Student: How does the starting nanobody sit on its target, an EthD domain-containing protein from Monosporascus?

Target: MPATLVLAYPRGSNLDLTYYIDKHLPIALPALTRAGLVSWRVSKAAPGRDGQPASHEVFVFFEFEGVEQIARIAAPENAKANKDASEDLPNYSRLPPISWVVEETASAKLWTDVADCPRTGKEGRGRG

Starting nanobody: EVQLVESGGGLVQAGGSLRLSCVASGITVNSVFMAWYRQPPGNERDWVATIVGTRTFYADSVKGRFTVSRDNAKNTLYLQMNSLEPEDTATYYCWDFIQSIWGQGTLVTVSS

Predicted starting complex, target first:
């Protein structure tokens, strides 16, 4: 069952998004990749209704094939990468994130974009 | 401000039991990915057990003997260690993915 490790950096983190993507992720991704990371997304929160910053500034989503793969992040082979990532936090954020692990119970894709056009002849034109 | 504090270590005879505690302050442990590690004297830190949500995972060397549990009301992670062997002698550390920090550790010594 697909599972996502969700991180949310609270208001006041003053997260350095450029550093996070260009410097922090290269430190953190090796451990996640060895554990079976499928994809990741970094999303910036829109301002709240009152014009103030939202309760959380940045959301990060790490997708895995299942919770077992998330647990592999803690494997001993990842100890150095995990330590390096933990020590890097002050370089990009004033506050630690909150996290969740969520397991997908249902999903649907309701439409396909123009990239599926058969004219391109790409290997992925088959239906899966 | 945010801390993990391990406790419950001590000297115990082989075959005995101990329960280790890891208390978090400044943030809840109930929604997160946490782990236990141990460092035997003169050796590298080894993974022991992981909890992710309600799911638990164990190193082969401790399966059936060790159990991870959580008490959300006390903001505490536990490691119940049964049938202890001299090879379990180590300093035990709690690790939290969110905090990206380690505690100072608690020493477990298992005598034969």

Tutor: Every structure and every effect on binding here is computed, not measured. Numbering runs sequentially along each chain, without an antibody scheme.

The binder covers a helical stretch of the target, from Val67 to Pro76, using Phe33 in CDR1, Thr50, Val52 and Phe57 in CDR2, and framework residues Tyr37 and Trp47. Its Arg55 forms a salt bridge with target Glu103. In CDR3, Trp95 lies against target Ala74 and Asn82, while Phe97 reaches Leu5 on a target strand.

Student: What happens with serine 31 to glycine, alanine 35 to leucine and phenylalanine 97 to methionine in the binder?

Tutor: Predicted affinity decreases, so the starting design remains the incumbent, our best so far. Leu35 fits more closely against target Ala74, while Met97 leaves target Leu5 for Ile73, Asn82 and a backbone hydrogen bond to Ser86. Giving up Leu5 may matter, but the replacements cannot be judged separately.

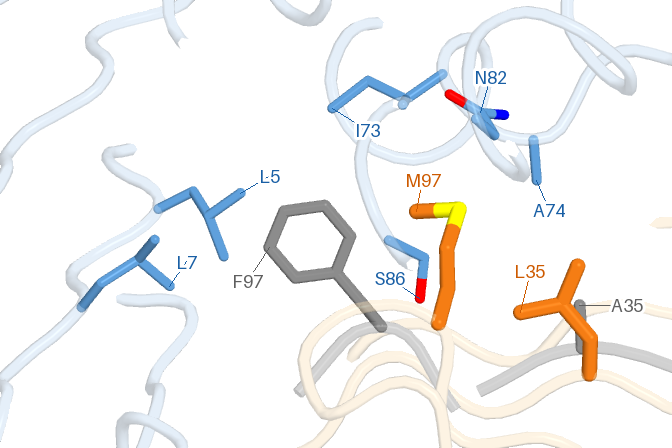
Phenylalanine 97 to methionine and alanine 35 to leucine, with old side chains gray, new ones orange, and target residues including Leu5, Ile73 and Ala74 blue. Only one of the repeated predictions is pictured each time, with dashes for its possible hydrogen bonds; the text follows the consensus of the predictions, so the two can differ.

Student: And valine 32 to tyrosine, alanine 35 to isoleucine, phenylalanine 97 to tyrosine and serine 100 to glycine?

Tutor: This mutant also decreases predicted affinity. It enlarges side chains in both CDR1 and CDR3, but cannot be placed reliably on the target, so contacts offer no explanation.

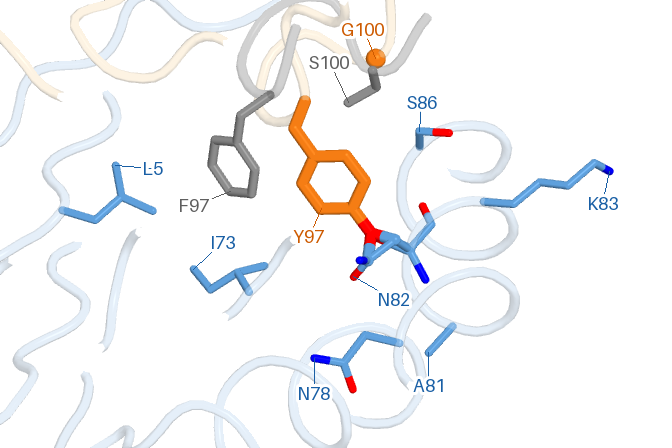
Phenylalanine 97 to tyrosine and serine 100 to glycine, near target Leu5, Ile73 and Ser86.

Student: What about serine 31 to threonine, phenylalanine 57 to leucine, phenylalanine 97 to glycine and serine 100 to asparagine?

Tutor: Predicted affinity decreases, and the binding position is uncertain. Removing the aromatic rings that meet the target's helix and its Leu5 is a plausible cause.

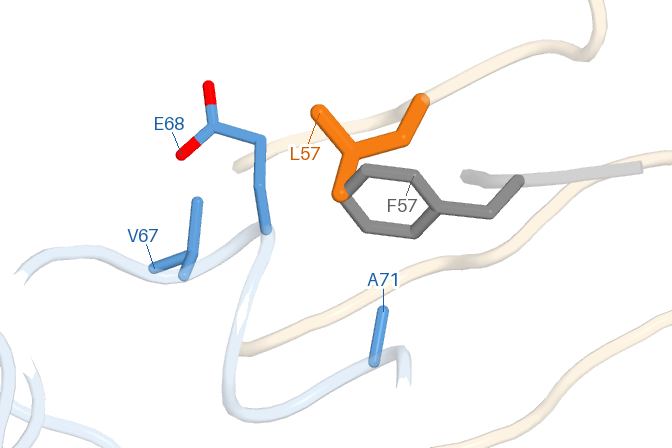
Phenylalanine 57 to leucine, beside target Val67, Glu68 and Ala71.

Student: What does phenylalanine 57 to serine do alone?

Tutor: It decreases predicted affinity. The incumbent's ring spans target Val67, Glu68 and Ala71. A small polar serine probably cannot cover that surface, though there is no dependable complex to confirm this.

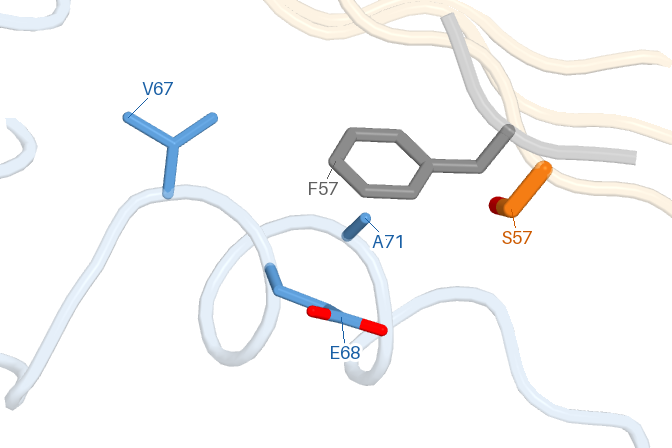
Phenylalanine 57 to serine, beside target Val67, Glu68 and Ala71.

Student: How about valine 52 to glutamate, phenylalanine 97 to tryptophan, isoleucine 98 to proline and serine 100 to aspartate?

Tutor: Predicted affinity decreases sharply, with no trustworthy placement. Binder Val52 normally nestles among target Val67, Ile70, Ala71 and Val101, a greasy setting likely to disfavor a charge. Proline could also distort CDR3.

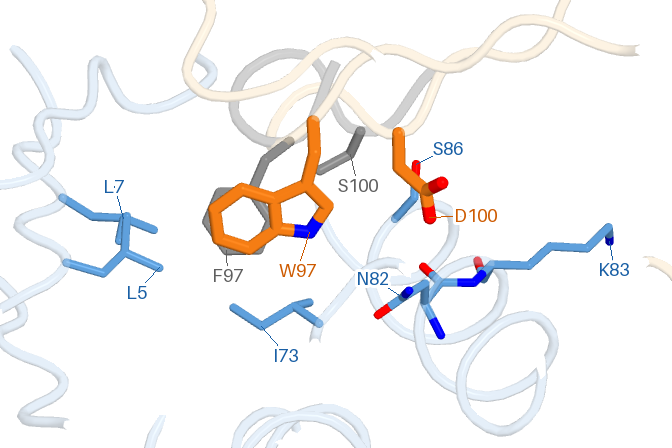
Serine 100 to aspartate and phenylalanine 97 to tryptophan, near target Leu5, Lys83 and Ser86.

Student: And phenylalanine 33 to isoleucine?

Tutor: Predicted affinity increases greatly, and this mutant becomes the incumbent. Phe33 touches only helical target residues: Ile70, Ala71, Ile73 and Ala74. Ile33 keeps Ile70 and reaches Leu5 on the target's strand. Backbone hydrogen bonds appear from binder Val32 to target Ser99 and from binder Ile98 to target Ser86, although Ile98 stops packing against Ser99. The smaller, branched side chain may let the neighboring loops settle closer.

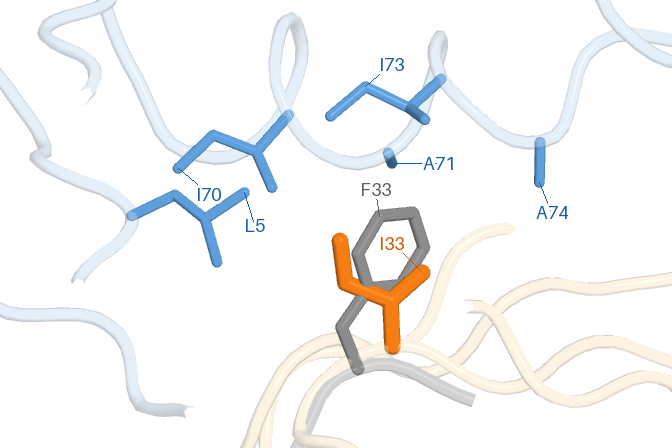
Phenylalanine 33 to isoleucine, among target Leu5, Ile70, Ala71, Ile73 and Ala74.

Student: What follows from threonine 50 to leucine, arginine 55 to histidine and phenylalanine 57 to valine?

Tutor: A large decrease in predicted affinity, with no reliable binding geometry. All of these CDR2 positions face the target helix in the incumbent. Histidine is unlikely to preserve the salt bridge to target Glu103, and valine offers less surface than phenylalanine.

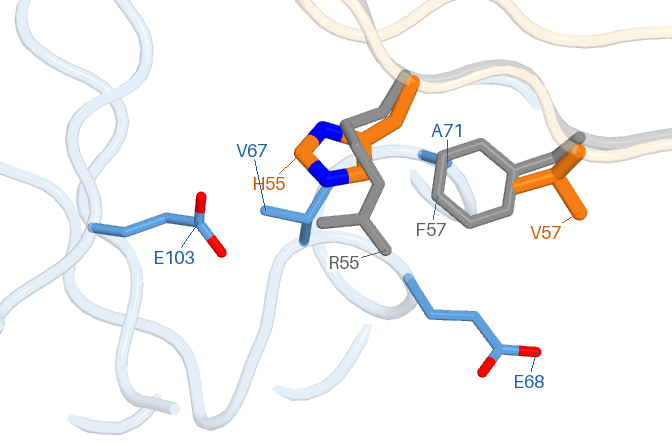
Phenylalanine 57 to valine and arginine 55 to histidine, near target Val67, Ala71 and Glu103.

Student: What about tryptophan 95 to aspartate?

Tutor: Predicted affinity decreases steeply. Trp95 rests on target Ala74 and Asn82, whereas Asp95 makes no lasting contact. Binder Ser100 also loses its hydrogen bond to the backbone of target Asn82, suggesting that the large ring helps position CDR3.

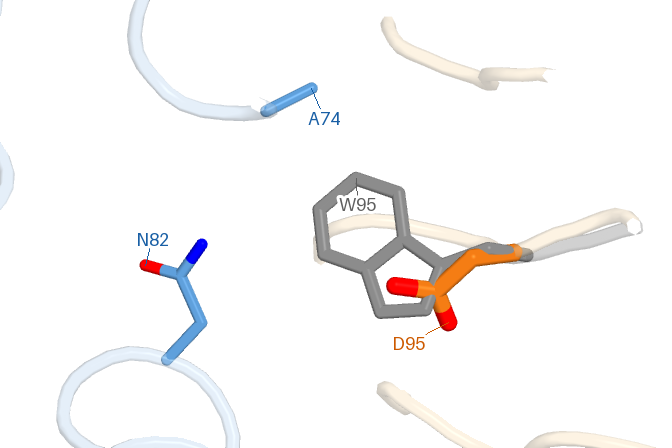
Tryptophan 95 to aspartate, beside target Ala74 and Asn82.

Student: And asparagine 30 to aspartate, phenylalanine 97 to tryptophan, isoleucine 98 to leucine and serine 100 to asparagine?

Tutor: Together they increase predicted affinity, and all are carried forward. Trp97 keeps the incumbent's contacts with target Leu5 and Ile73 and adds Leu7. Leu98 stays on target Pro97, Asn100 leans on target Lys83, and Asp30 has no steady partner.

Hydrogen bonds to target Asn82, Lys83, Ser86 and Ser99 disappear. Wider hydrophobic coverage by tryptophan may outweigh that loss, but its effect is not isolated, and it also appears in the much poorer mutant carrying Glu52.

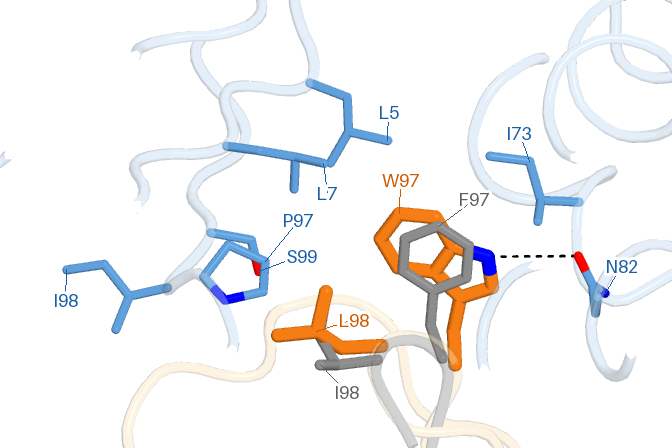
Phenylalanine 97 to tryptophan and isoleucine 98 to leucine, near target Leu5, Leu7, Ile73 and Pro97.

Student: How does phenylalanine 57 to leucine fare by itself on this incumbent?

Tutor: Predicted affinity decreases greatly. Leu57 still touches target Glu68 and Ala71 but no longer reaches Val67. Hydrophobicity alone seems insufficient here; the ring's reach and flat shape probably matter.

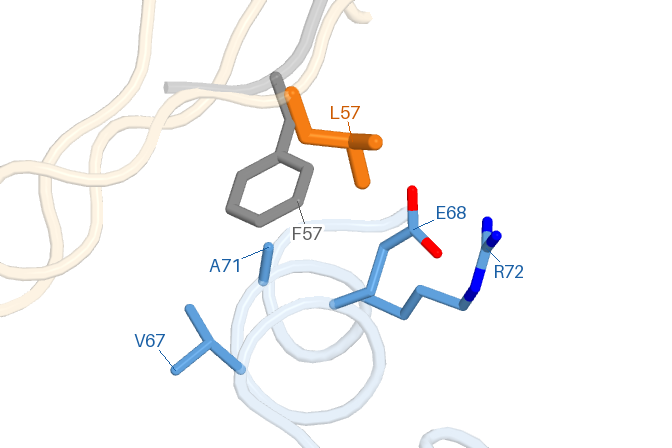
Phenylalanine 57 to leucine, with target Val67, Glu68, Ala71 and Arg72.

Student: And asparagine 100 to histidine?

Tutor: That replacement decreases predicted affinity. His100 retains target Lys83 and adds Ser86, so the contacts do not account for the result.

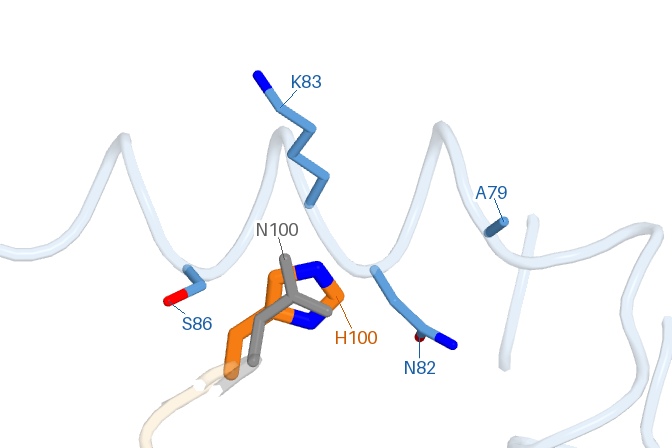
Asparagine 100 to histidine, near target Lys83 and Ser86.

Student: What about valine 32 to glutamine?

Tutor: Predicted affinity is essentially unchanged, and the incumbent stays. Val32 lies along target strand residues Ser99, Trp100 and Val101. Gln32 gives up Ser99 but hydrogen-bonds to the backbone of Val101, perhaps an even trade.

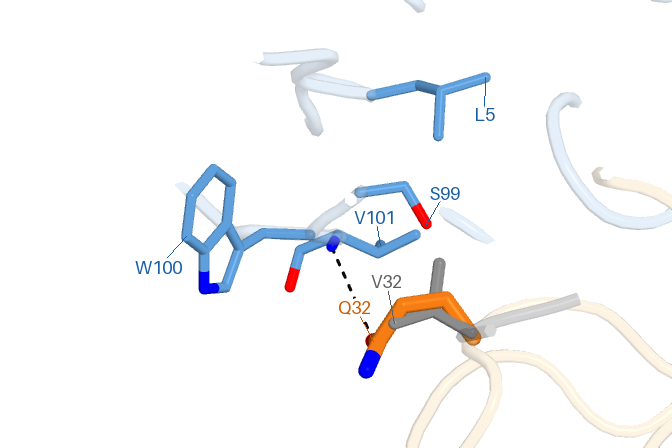
Valine 32 to glutamine, along target Ser99, Trp100 and Val101.

Student: What of valine 32 to glutamate, valine 52 to isoleucine, leucine 98 to phenylalanine and asparagine 100 to glycine?

Tutor: There is a large decrease in predicted affinity. Glu32 only grazes the target strand, Gly100 scarcely meets target Lys83, and binder Arg55 leaves target Val67. Ile52 keeps valine's partners. New contacts, including those of Phe98 with target Pro96 and Ser86, apparently do not compensate.

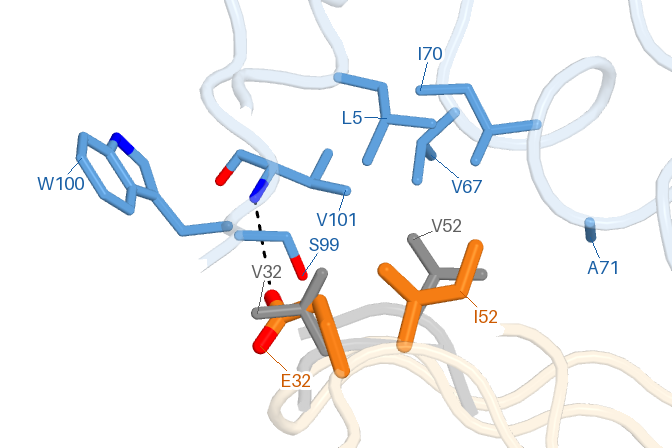
Valine 52 to isoleucine and valine 32 to glutamate, near target Val67, Ile70, Ser99 and Val101.

Student: And isoleucine 33 to valine, valine 52 to tryptophan and asparagine 100 to aspartate?

Tutor: Predicted affinity decreases sharply, and no convincing complex emerges. Tryptophan may be too bulky for valine's place between the target's helix and strand, while shortening Ile33 could loosen its fit against target Leu5 and Ile70.

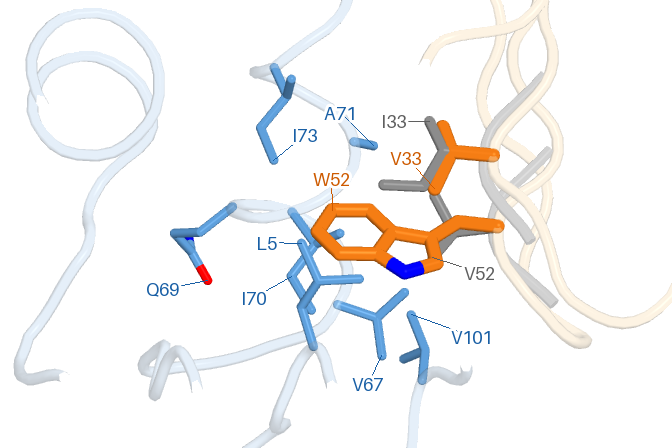
Valine 52 to tryptophan and isoleucine 33 to valine, overlaid on the incumbent's pose near target Leu5, Val67, Ile70 and Val101.

Student: What does threonine 50 to asparagine do?

Tutor: It decreases predicted affinity. Thr50 fits against target Ala71 and Ala74; Asn50 exchanges that packing for a hydrogen bond to the backbone of Ala71. Binder Trp47 also loses target Pro76, and binder Trp95 loses target Asn82. A close fit seems worth more here than the new bond.

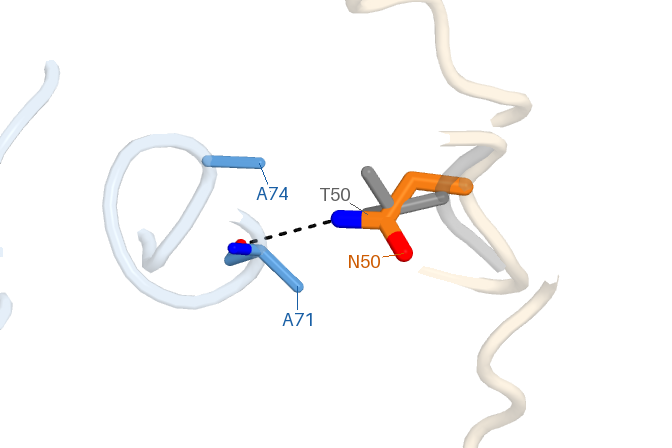
Threonine 50 to asparagine, beside target Ala71 and Ala74.

Student: And phenylalanine 57 to tryptophan?

Tutor: Predicted affinity decreases. Trp57 still covers target Val67, Glu68 and Ala71, but binder Val52 loses target Ile70. The larger ring may nudge CDR2 out of place.

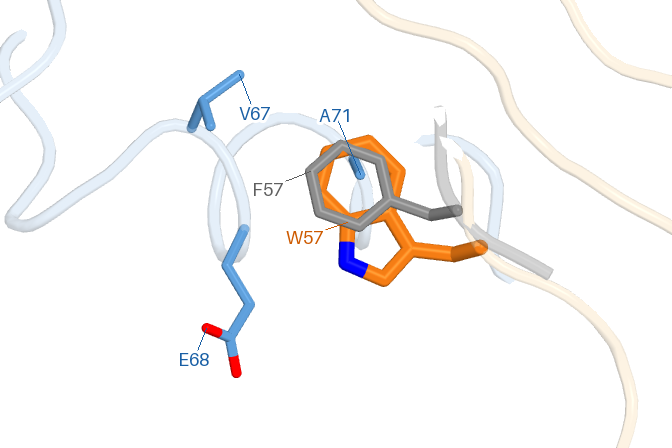
Phenylalanine 57 to tryptophan, beside target Val67, Glu68 and Ala71.

Student: How about threonine 28 to isoleucine, valine 32 to proline and glycine 53 to threonine?

Tutor: Predicted affinity increases, making this mutant the incumbent. Pro32 keeps target Ser99 and Trp100 and trades Val101 for Leu5. Thr53 reaches target Val101, which glycine does not, while binder Val52 lets go of it. Binder Gln99 gains a backbone hydrogen bond to target Ser86, and Ile28 makes no stable contact. Fuller coverage of the strands or a stiffer CDR1 could explain the gain, but the credit belongs to the set.

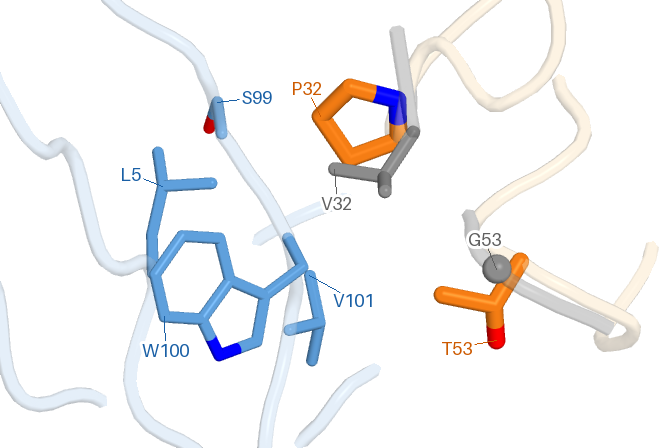
Valine 32 to proline and glycine 53 to threonine, near target Leu5, Ser99, Trp100 and Val101.

Student: What happens with proline 32 to tyrosine, valine 52 to isoleucine and tryptophan 97 to phenylalanine?

Tutor: They greatly decrease predicted affinity. Tyr32 loses target Leu5, Phe97 loses target Leu7, and binder Ile33 comes away from target Leu5 and Ile70. Although Ile52 adds target Val101 and other contacts form, the hydrophobic center appears to loosen.

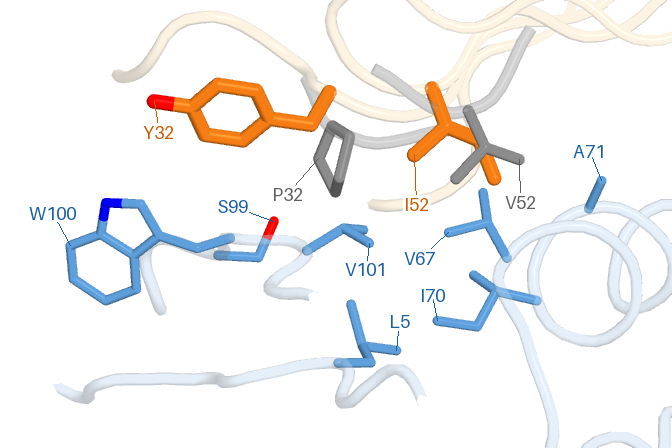
Valine 52 to isoleucine and proline 32 to tyrosine, near target Leu5, Ile70, Trp100 and Val101.

Student: And proline 32 to isoleucine, phenylalanine 57 to tyrosine, tryptophan 97 to methionine and asparagine 100 to threonine?

Tutor: Again predicted affinity decreases steeply. Tyr57 preserves the helix contacts, but Ile32 swaps target Leu5 for Val101, Met97 misses target Leu7, and Thr100 drops target Lys83. Binder Val52 also shifts from target Ile70 to Val101. Thinner coverage of the target's leucines may contribute here too.

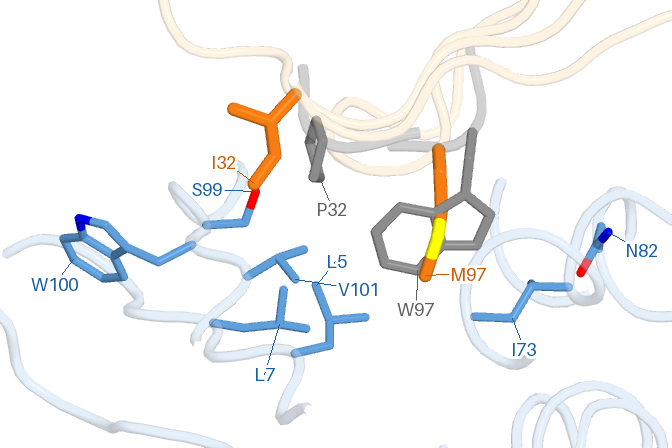
Proline 32 to isoleucine and tryptophan 97 to methionine, near target Leu5, Leu7, Ile73 and Val101.

Student: Which design is best overall?

Tutor: The incumbent carrying Ile28, Asp30, Pro32, Ile33, Thr53, Trp97, Leu98 and Asn100. Its predicted affinity is far above the starting design's, and its interface is confidently modelled.

Final nanobody: EVQLVESGGGLVQAGGSLRLSCVASGIIVDSPIMAWYRQPPGNERDWVATIVTTRTFYADSVKGRFTVSRDNAKNTLYLQMNSLEPEDTATYYCWDWLQNIWGQGTLVTVSS

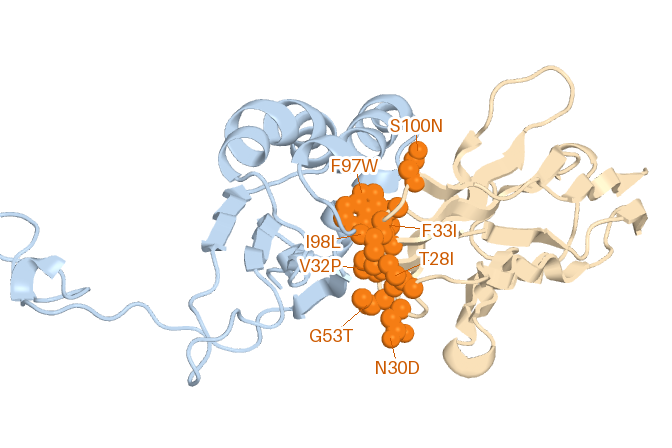
The whole final complex, with the target pale blue, the binder pale orange and side chains that differ from the start as orange spheres.

Student: So what does this target want from a binder?

Tutor: The predictions favor closely fitted hydrophobic packing where the target's Ile70 and Ile73 meet its Leu5 and Leu7. Binder Ile33 is the clearest individual gain, while Trp97, Pro32 and Thr53 have support only within combinations. Along the target's helices, single replacements favor keeping the binder's Phe57 ring, compact Thr50, large Trp95 and Asn100. Small, nonpolar Val52 and the Arg55 salt bridge also persist, though neither is tested alone.

The predictions argue against shrinking or enlarging binder Phe57, putting aspartate at 95 and, less certainly, placing charge or bulk at 52. They give little reason to sacrifice a snug fit for an extra hydrogen bond.